# Shaping a minibinder against a SnoaL-like domain

A tryptophan on one of the target's loops was the landmark of this site, lying against two helices of the starting binder. The target was a SnoaL-like domain-containing protein from Betaproteobacteria, and the binder was a helical miniprotein of 71 residues.

Target sequence: MTLDQLICFYNDFAPDSVARFPEFYSADAYFKDPFNEVRGITAIQRIFTHMFGQVAEPRFVVTEKVVDQHGAMLVWEFYFRVRLWGKGKAQVMRGVSHLRFDAEGKVNYHRDYWDTGEELYMKLPGLGTLMRGLRRVLAA

Starting binder: SSLSPAAAFILLQAANSPNDSEDMIRFLRVAGDEVLALAREHGDTEDGKAYDKLGRMLLDAAERKDRRRRQ

Folding the sequences together gives this model.
Amino acid sequence: MTLDQLICFYNDFAPDSVARFPEFYSADAYFKDPFNEVRGITAIQRIFTHMFGQVAEPRFVVTEKVVDQHGAMLVWEFYFRVRLWGKGKAQVMRGVSHLRFDAEGKVNYHRDYWDTGEELYMKLPGLGTLMRGLRRVLAA
Amino acid sequence: SSLSPAAAFILLQAANSPNDSEDMIRFLRVAGDEVLALAREHGDTEDGKAYDKLGRMLLDAAERKDRRRRQ
Repeated sequence: MTLDQLICFYNDFAPDSVARFPEFYSADAYFKDPFNEVRGITAIQRIFTHMFGQVAEPRFVVTEKVVDQHGAMLVWEFYFRVRLWGKGKAQVMRGVSHLRFDAEGKVNYHRDYWDTGEELYMKLPGLGTLMRGLRRVLAA
Repeated sequence: SSLSPAAAFILLQAANSPNDSEDMIRFLRVAGDEVLALAREHGDTEDGKAYDKLGRMLLDAAERKDRRRRQ
């Protein structure tokens, strides 16, 4: 498996892609994002199954990559509609995936960085109680 | 006041996470209550209906997490 093949997998990312995670990820892969920290393909598949259940017309676009001896950083945009609003409006979320690979070239470490503050705090003005609660969840 | 679809998506990721900490449960309860207040503010509109459903989903998630934690 090559990095270009993995980027194609992400650029074609769709609900049926969840079953294909074992083609690209080691069985014991580590995954972390702002709300999740799990290990193992089954747990990772569950995260993305739930996410795809909440959105329509998902489209993941890798826009930039930085690669070195330690792994890869993929800059991406995620386009979607939220099912709660019937037809919904197209939205975009931006983030970075930090990836590391095992000896067989499969992903064994995946950490997603996306800014919950910008998406929540800046888009929920006047919800001070929510902002206070969010800070407690995200504080290290 | 309003909540964008992107923010709703982010809140749903938190609700669906395996994190059952007291802080996450409190966050979901606070968020759920605030979203339900938005639903009341917007009434019987498309946004109001979406906020009502979202707020109930956040509170339900908090309750499920709380039950798991009370082992």

Every structure and outcome here was computed, and none has been checked by experiment. Each variant was built on the baseline, the best design up to that point, and compared with it.

## 1. Position 5

P to Q at position 5 raised predicted affinity sharply. In the binder's first helix, proline had rested against the target's V82, W85 and Q91. Glutamine gave up V82, kept the other two and hydrogen-bonded to the backbone of the target's K89. The binder's A6 also gained a backbone hydrogen bond to Q91. A flexible, polar side chain probably suited this loop edge because it could reach backbone groups that proline could not. Q5 entered the baseline.

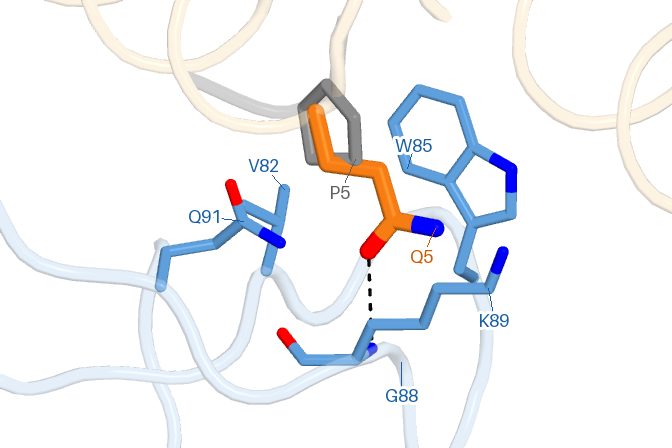
P to Q at position 5 beside the target's V82, W85, K89 and Q91, with the old side chain gray, the new one orange and target residues blue. The close-ups each come from a single predicted structure, whose polar contacts are dashed; the discussion ignores those that don't recur across predictions.

## 2. Positions 6, 26, 34 and 54

This variant combined A to Y at position 6, R to G at 26, E to L at 34 and L to F at 54. Predicted affinity fell steeply, and the model could no longer place the binder reliably. The binder's E34 had hydrogen-bonded to the backbone of the target's G126 and L127, which a leucine side chain cannot do. Glycine may also have loosened the second helix, but neither effect was isolated.

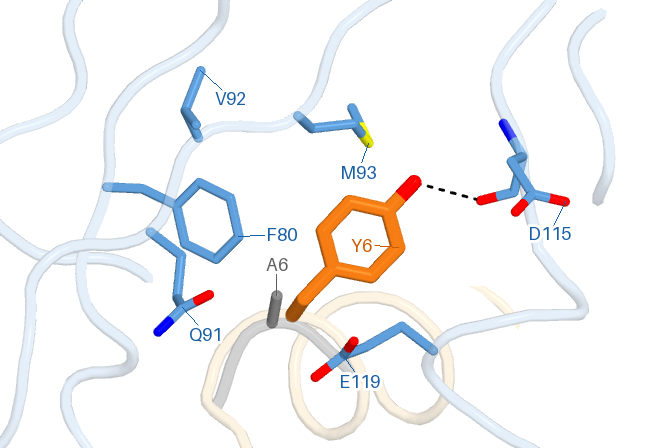
A to Y at position 6, near the target's F80, Q91 and M93.

## 3. Positions 4, 6, 30 and 53

S to A at position 4, A to L at 6, V to I at 30 and K to H at 53 together caused a large fall in predicted affinity, with no trustworthy binding mode. Alanine removed the hydroxyl of the binder's S4, a hydrogen-bond partner of the target's E119. Isoleucine added bulk where V30 had met the target's G126, L127 and L130. No single cause could be identified.

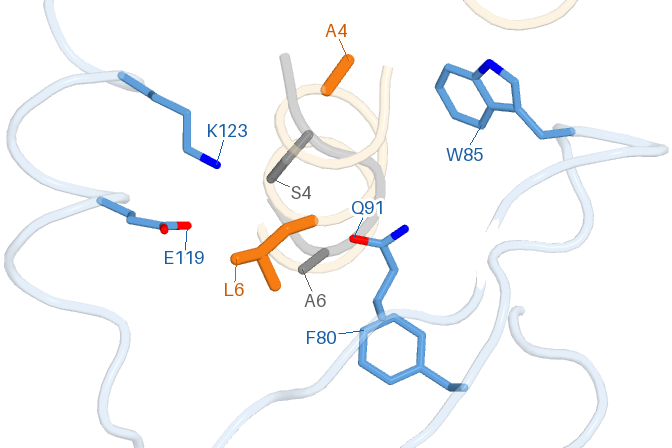
A to L at position 6 and S to A at position 4, with the target's F80, Q91, E119 and K123.

## 4. Positions 11, 14, 51 and 54

With L to K at position 11, A to P at 14, Y to A at 51 and L to Y at 54, predicted affinity dropped heavily and the binder's placement became uncertain. The original residues had touched the target's L120, F35, W85 and L84, respectively. Adding charge beside a leucine, putting proline in a helix and removing a ring next to W85 were all plausible liabilities.

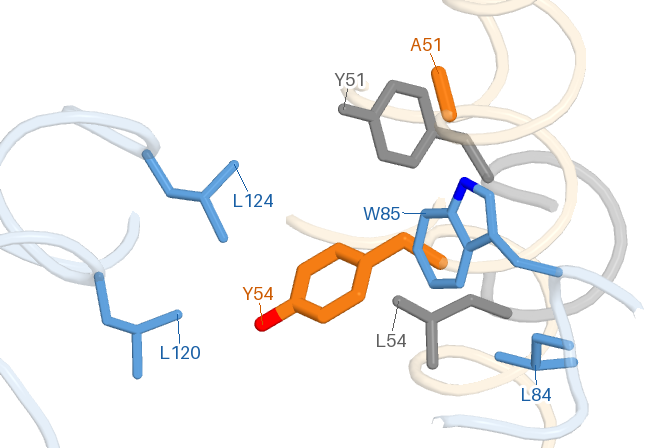
L to Y at position 54 and Y to A at position 51, laid onto the earlier design's pose near the target's L84 and W85.

## 5. Positions 5, 34, 35 and 54

Next came Q to F at position 5, E to Y at 34, V to Y at 35 and L to W at 54. Predicted affinity fell a long way, and no dependable complex emerged. The binder's Q5 and E34 had both hydrogen-bonded to target backbone, while its V35 and L54 had leaned on the target's L124 and L84. The rings may have cost those bonds or crowded the surface.

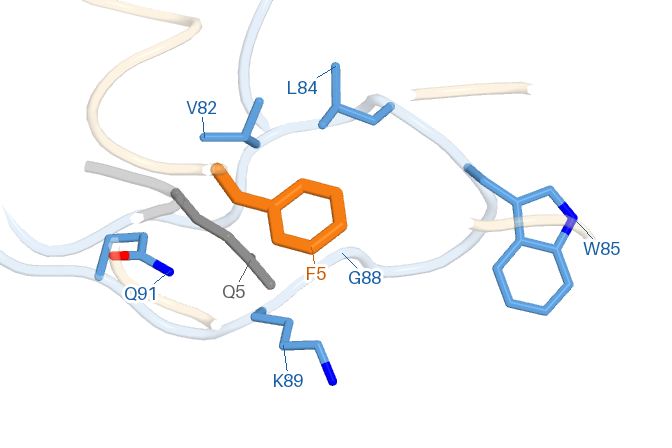
Q to F at position 5, beside the target's W85, K89 and Q91.

## 6. Position 17

On its own, S to L at position 17 lowered predicted affinity drastically, leaving the binding mode unresolved. Serine, in the loop after the binder's first helix, had nestled against the target's F35 and hydrogen-bonded to its backbone. Leucine is larger and has no hydroxyl, so this turn probably needed a small or polar residue.

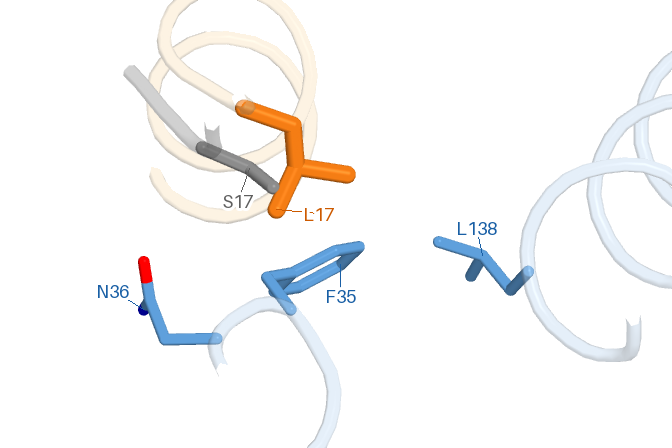
S to L at position 17, with the target's F35 and N36.

## 7. Position 18

Predicted affinity rose with P to E at position 18. Proline had only grazed the target's N36 and V38. Glutamate lay along V38, R46 and I47, formed a salt bridge with R46 and made a backbone hydrogen bond to N36. Its reach and negative charge apparently suited this patch. The binder's S17 lost its hydrogen bond to F35, suggesting that size had mattered more at that position. E18 joined Q5 in the baseline.

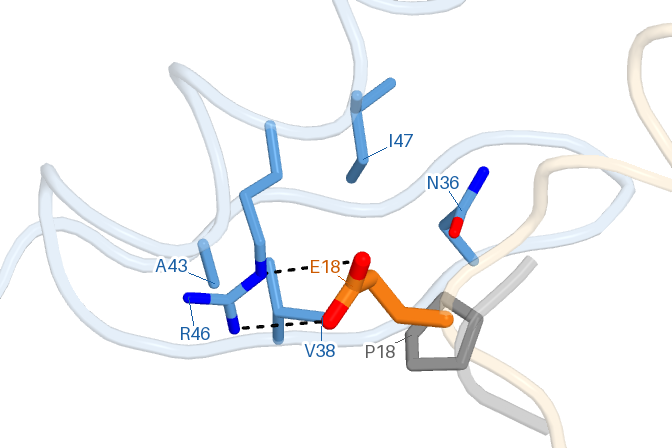
P to E at position 18, among the target's N36, V38, R46 and I47.

## 8. Position 9

F to W at position 9 made predicted affinity fall. The binder's phenylalanine had occupied a hydrophobic pocket lined by the target's M51, V55, F78, F80 and M93. Tryptophan reached W114 but left M51 and V55, and the binder's neighboring I10 lost its own contact with W114. The larger ring seemed to leave part of the pocket uncovered, and F9 stayed.

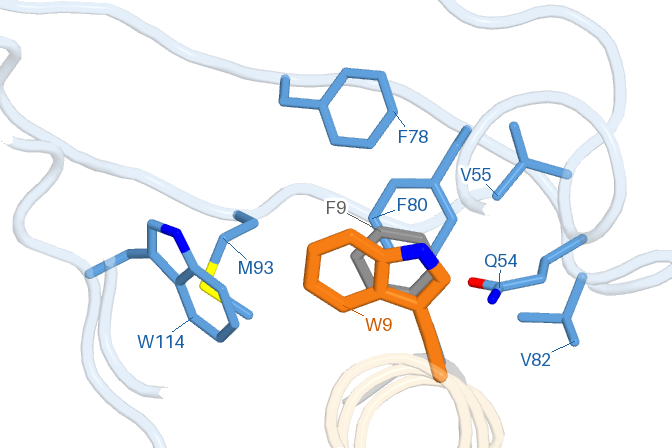
F to W at position 9, with the target's V55, F78, F80, M93 and W114.

## 9. Positions 9, 13, 24 and 30

The combination of F to I at position 9, Q to P at 13, M to E at 24 and V to Q at 30 sent predicted affinity far down. The model found no convincing arrangement for the pair. The binder's Q13 and M24 had both touched the target's F35, and V30 had faced L127 and L130. Proline may have distorted the first helix, while the polar replacements probably matched those oily surfaces poorly.

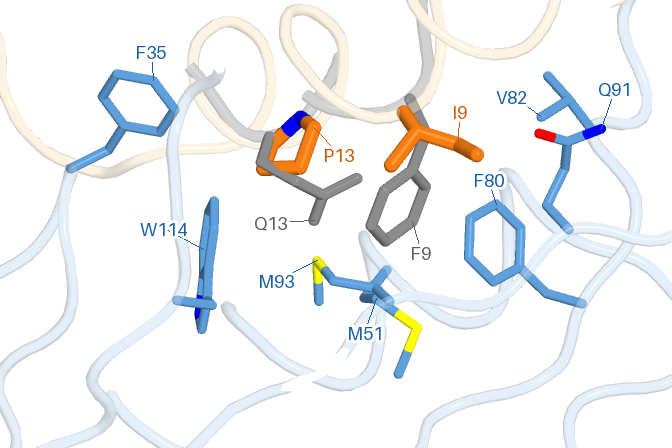
F to I at position 9 and Q to P at position 13, laid onto the earlier design's pose by the target's F35, M51, F80 and W114.

## 10. Position 5

After Q to E at position 5, predicted affinity fell. Glutamate kept glutamine's contacts, including the hydrogen bond to the target's K89 backbone, and added G88, so its own contacts did not explain the result. Nearby, the binder's S2 and A6 lost backbone hydrogen bonds to the target's K123 and Q91, hinting that the charge had unsettled this end of the binder.

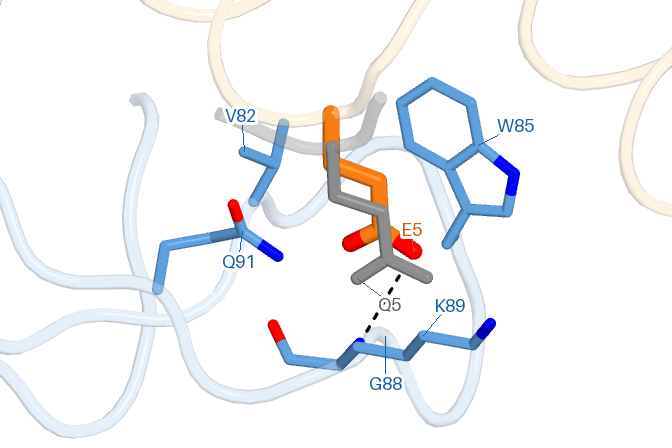
Q to E at position 5, near the target's W85, G88, K89 and Q91.

## 11. Position 18

Shortening the side chain, E to D at position 18, reduced predicted affinity. Aspartate preserved the salt bridge to the target's R46, the hydrogen bond to N36 and the contact with V38, but no longer lay along R46 and I47. Glutamate's extra carbon therefore seemed to matter alongside its charge.

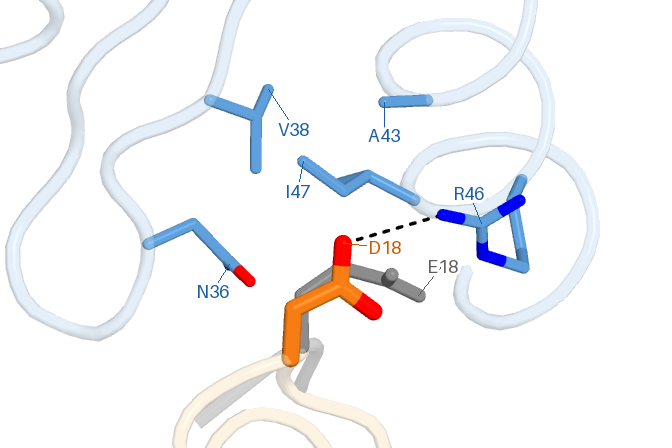
E to D at position 18, with the target's N36, V38, R46 and I47.

## 12. Position 5

Q to R at position 5 brought a fall in predicted affinity. Arginine still touched the target's W85, K89 and Q91, but the hydrogen bond to the K89 backbone disappeared. As with glutamate, the binder's S2 and A6 lost their backbone bonds. With either charge faring worse, neutral glutamine appeared the better match and remained in the baseline.

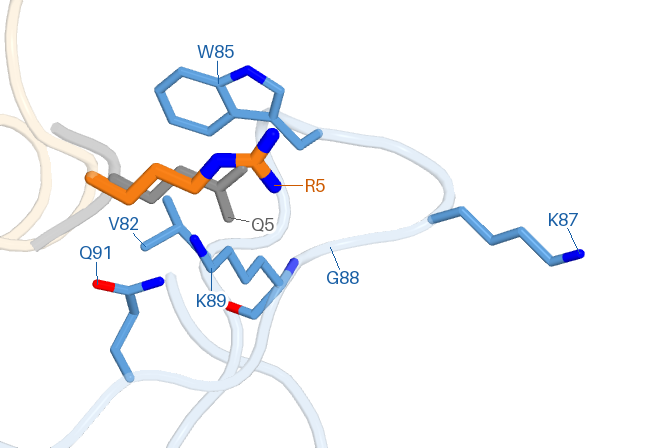
Q to R at position 5, beside the target's W85, K89 and Q91.

## 13. Positions 7, 9, 10 and 34

This variant carried A to E at position 7, F to E at 9, I to P at 10 and E to R at 34, and predicted affinity plunged. The binder shifted, and none of the new residues held a consistent contact with the target. The binder's A7 had met the target's L120, and its I10 had met F35, W114 and T116. Placing a charge in the pocket of F9 was probably costly, though the helical proline and the other substitutions could have contributed.

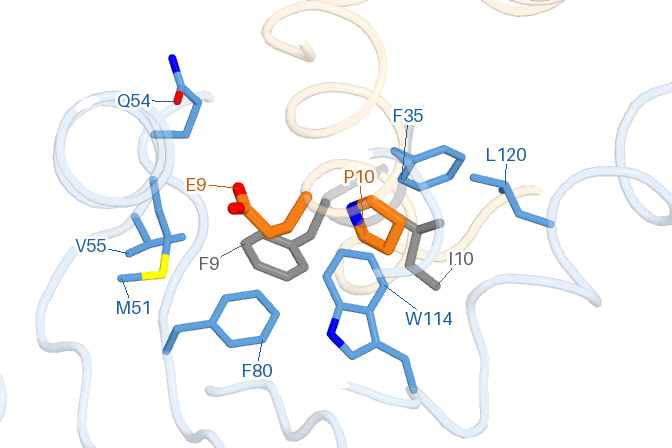
F to E at position 9 and I to P at position 10, with the target's F35, M51, F80 and W114.

## 14. Position 9

Tested alone, F to I at position 9 lowered predicted affinity. Isoleucine kept the target's V55 and F80 and picked up Q54 and V82, but lost M51, F78 and M93. It was probably too short to span the pocket. Like tryptophan, it had left M51 behind.

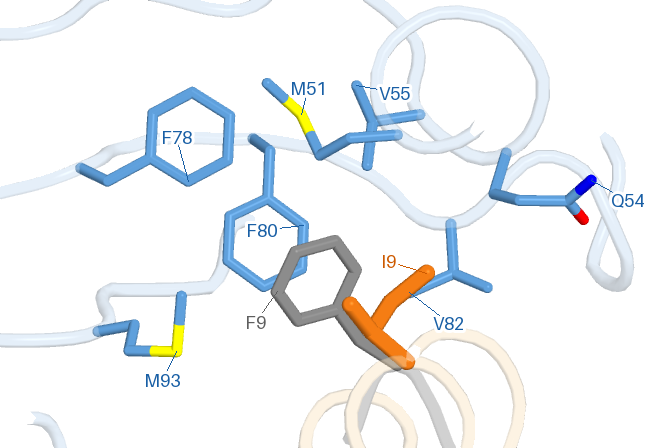
F to I at position 9, among the target's M51, V55, F78, F80 and M93.

## 15. Positions 6, 9, 13 and 50

A to L at position 6, F to W at 9, Q to F at 13 and A to I at 50 together raised predicted affinity. The binder's L6 met the target's F80, though the backbone bond to Q91 was gone, and its I50 kept alanine's partners, L84 and W85. W9 hydrogen-bonded to the target's Q54 and touched V55, F80, V82, M93 and W114. F13 retained glutamine's contacts with F35 and W114 and extended to D33, I47 and M51.

Tryptophan had been unfavorable alone, so context evidently mattered. F13 may have covered M51 where W9 could not, but no substitution could be credited separately. All four passed into the baseline.

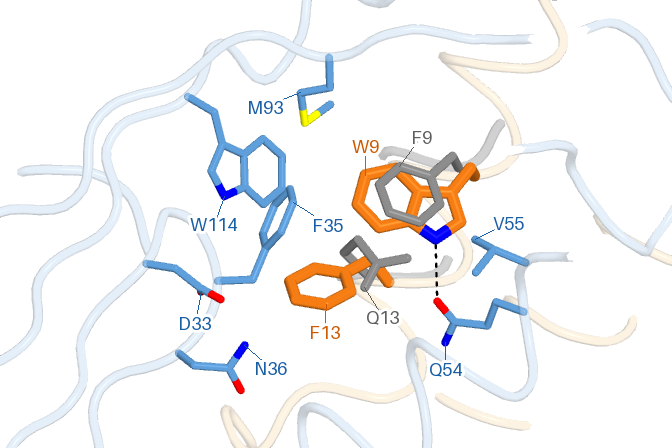
F to W at position 9 and Q to F at position 13, with the target's D33, F35, Q54, M93 and W114.

## 16. Position 23

Predicted affinity was essentially unchanged by D to E at position 23. Aspartate, in the binder's second helix, had touched the target's L134, and glutamate only brushed it. This contact probably contributed little, and D23 stayed.

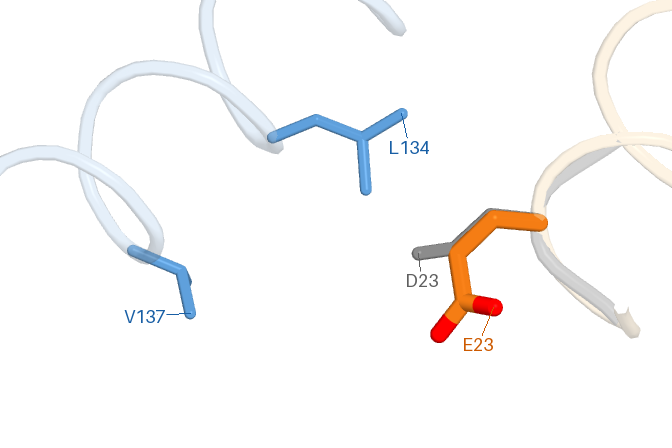
D to E at position 23, near the target's L134 and V137.

## The resulting design

Variant 15 was the best overall, with a confidently modelled interface and predicted affinity far above the start. It carried Q5, L6, W9, F13, E18 and I50.

Final binder: SSLSQLAAWILLFAANSENDSEDMIRFLRVAGDEVLALAREHGDTEDGKIYDKLGRMLLDAAERKDRRRRQ

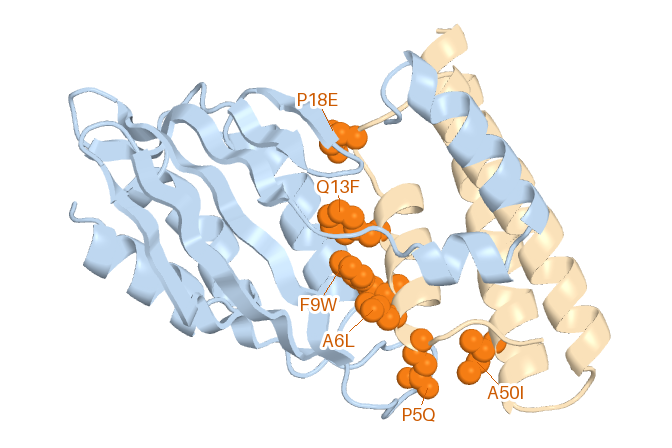
The final complex, with the target pale blue, the binder pale orange and side chains that differ from the start as orange spheres.

## What this target wants

The predictions favored an aromatic center on the binder's first helix, covering the target's F35, M51, F80, M93 and W114. Phenylalanine at binder position 9 beat isoleucine and tryptophan as single substitutions, while W9 did well in the company of L6, F13 and I50. Around that center, they favored neutral glutamine at 5 by the target's K89, a small serine at 17 by F35, and glutamate at 18, long enough to lie along I47 while pairing with R46.

In the final model, the binder's second helix set F27 and V30 against the target's L127 and its neighbors, with E34 bonding to the backbone there. The third helix covered the target's L84 and W85 with I50, Y51 and L54. These roles were never tested singly.

The predictions argued against a charge at binder position 5, a bulky residue at 17 and a shorter acid at 18. Helical prolines, charges facing hydrophobic patches and aromatic rings at 54 also looked risky, although they appeared only in variants with several substitutions.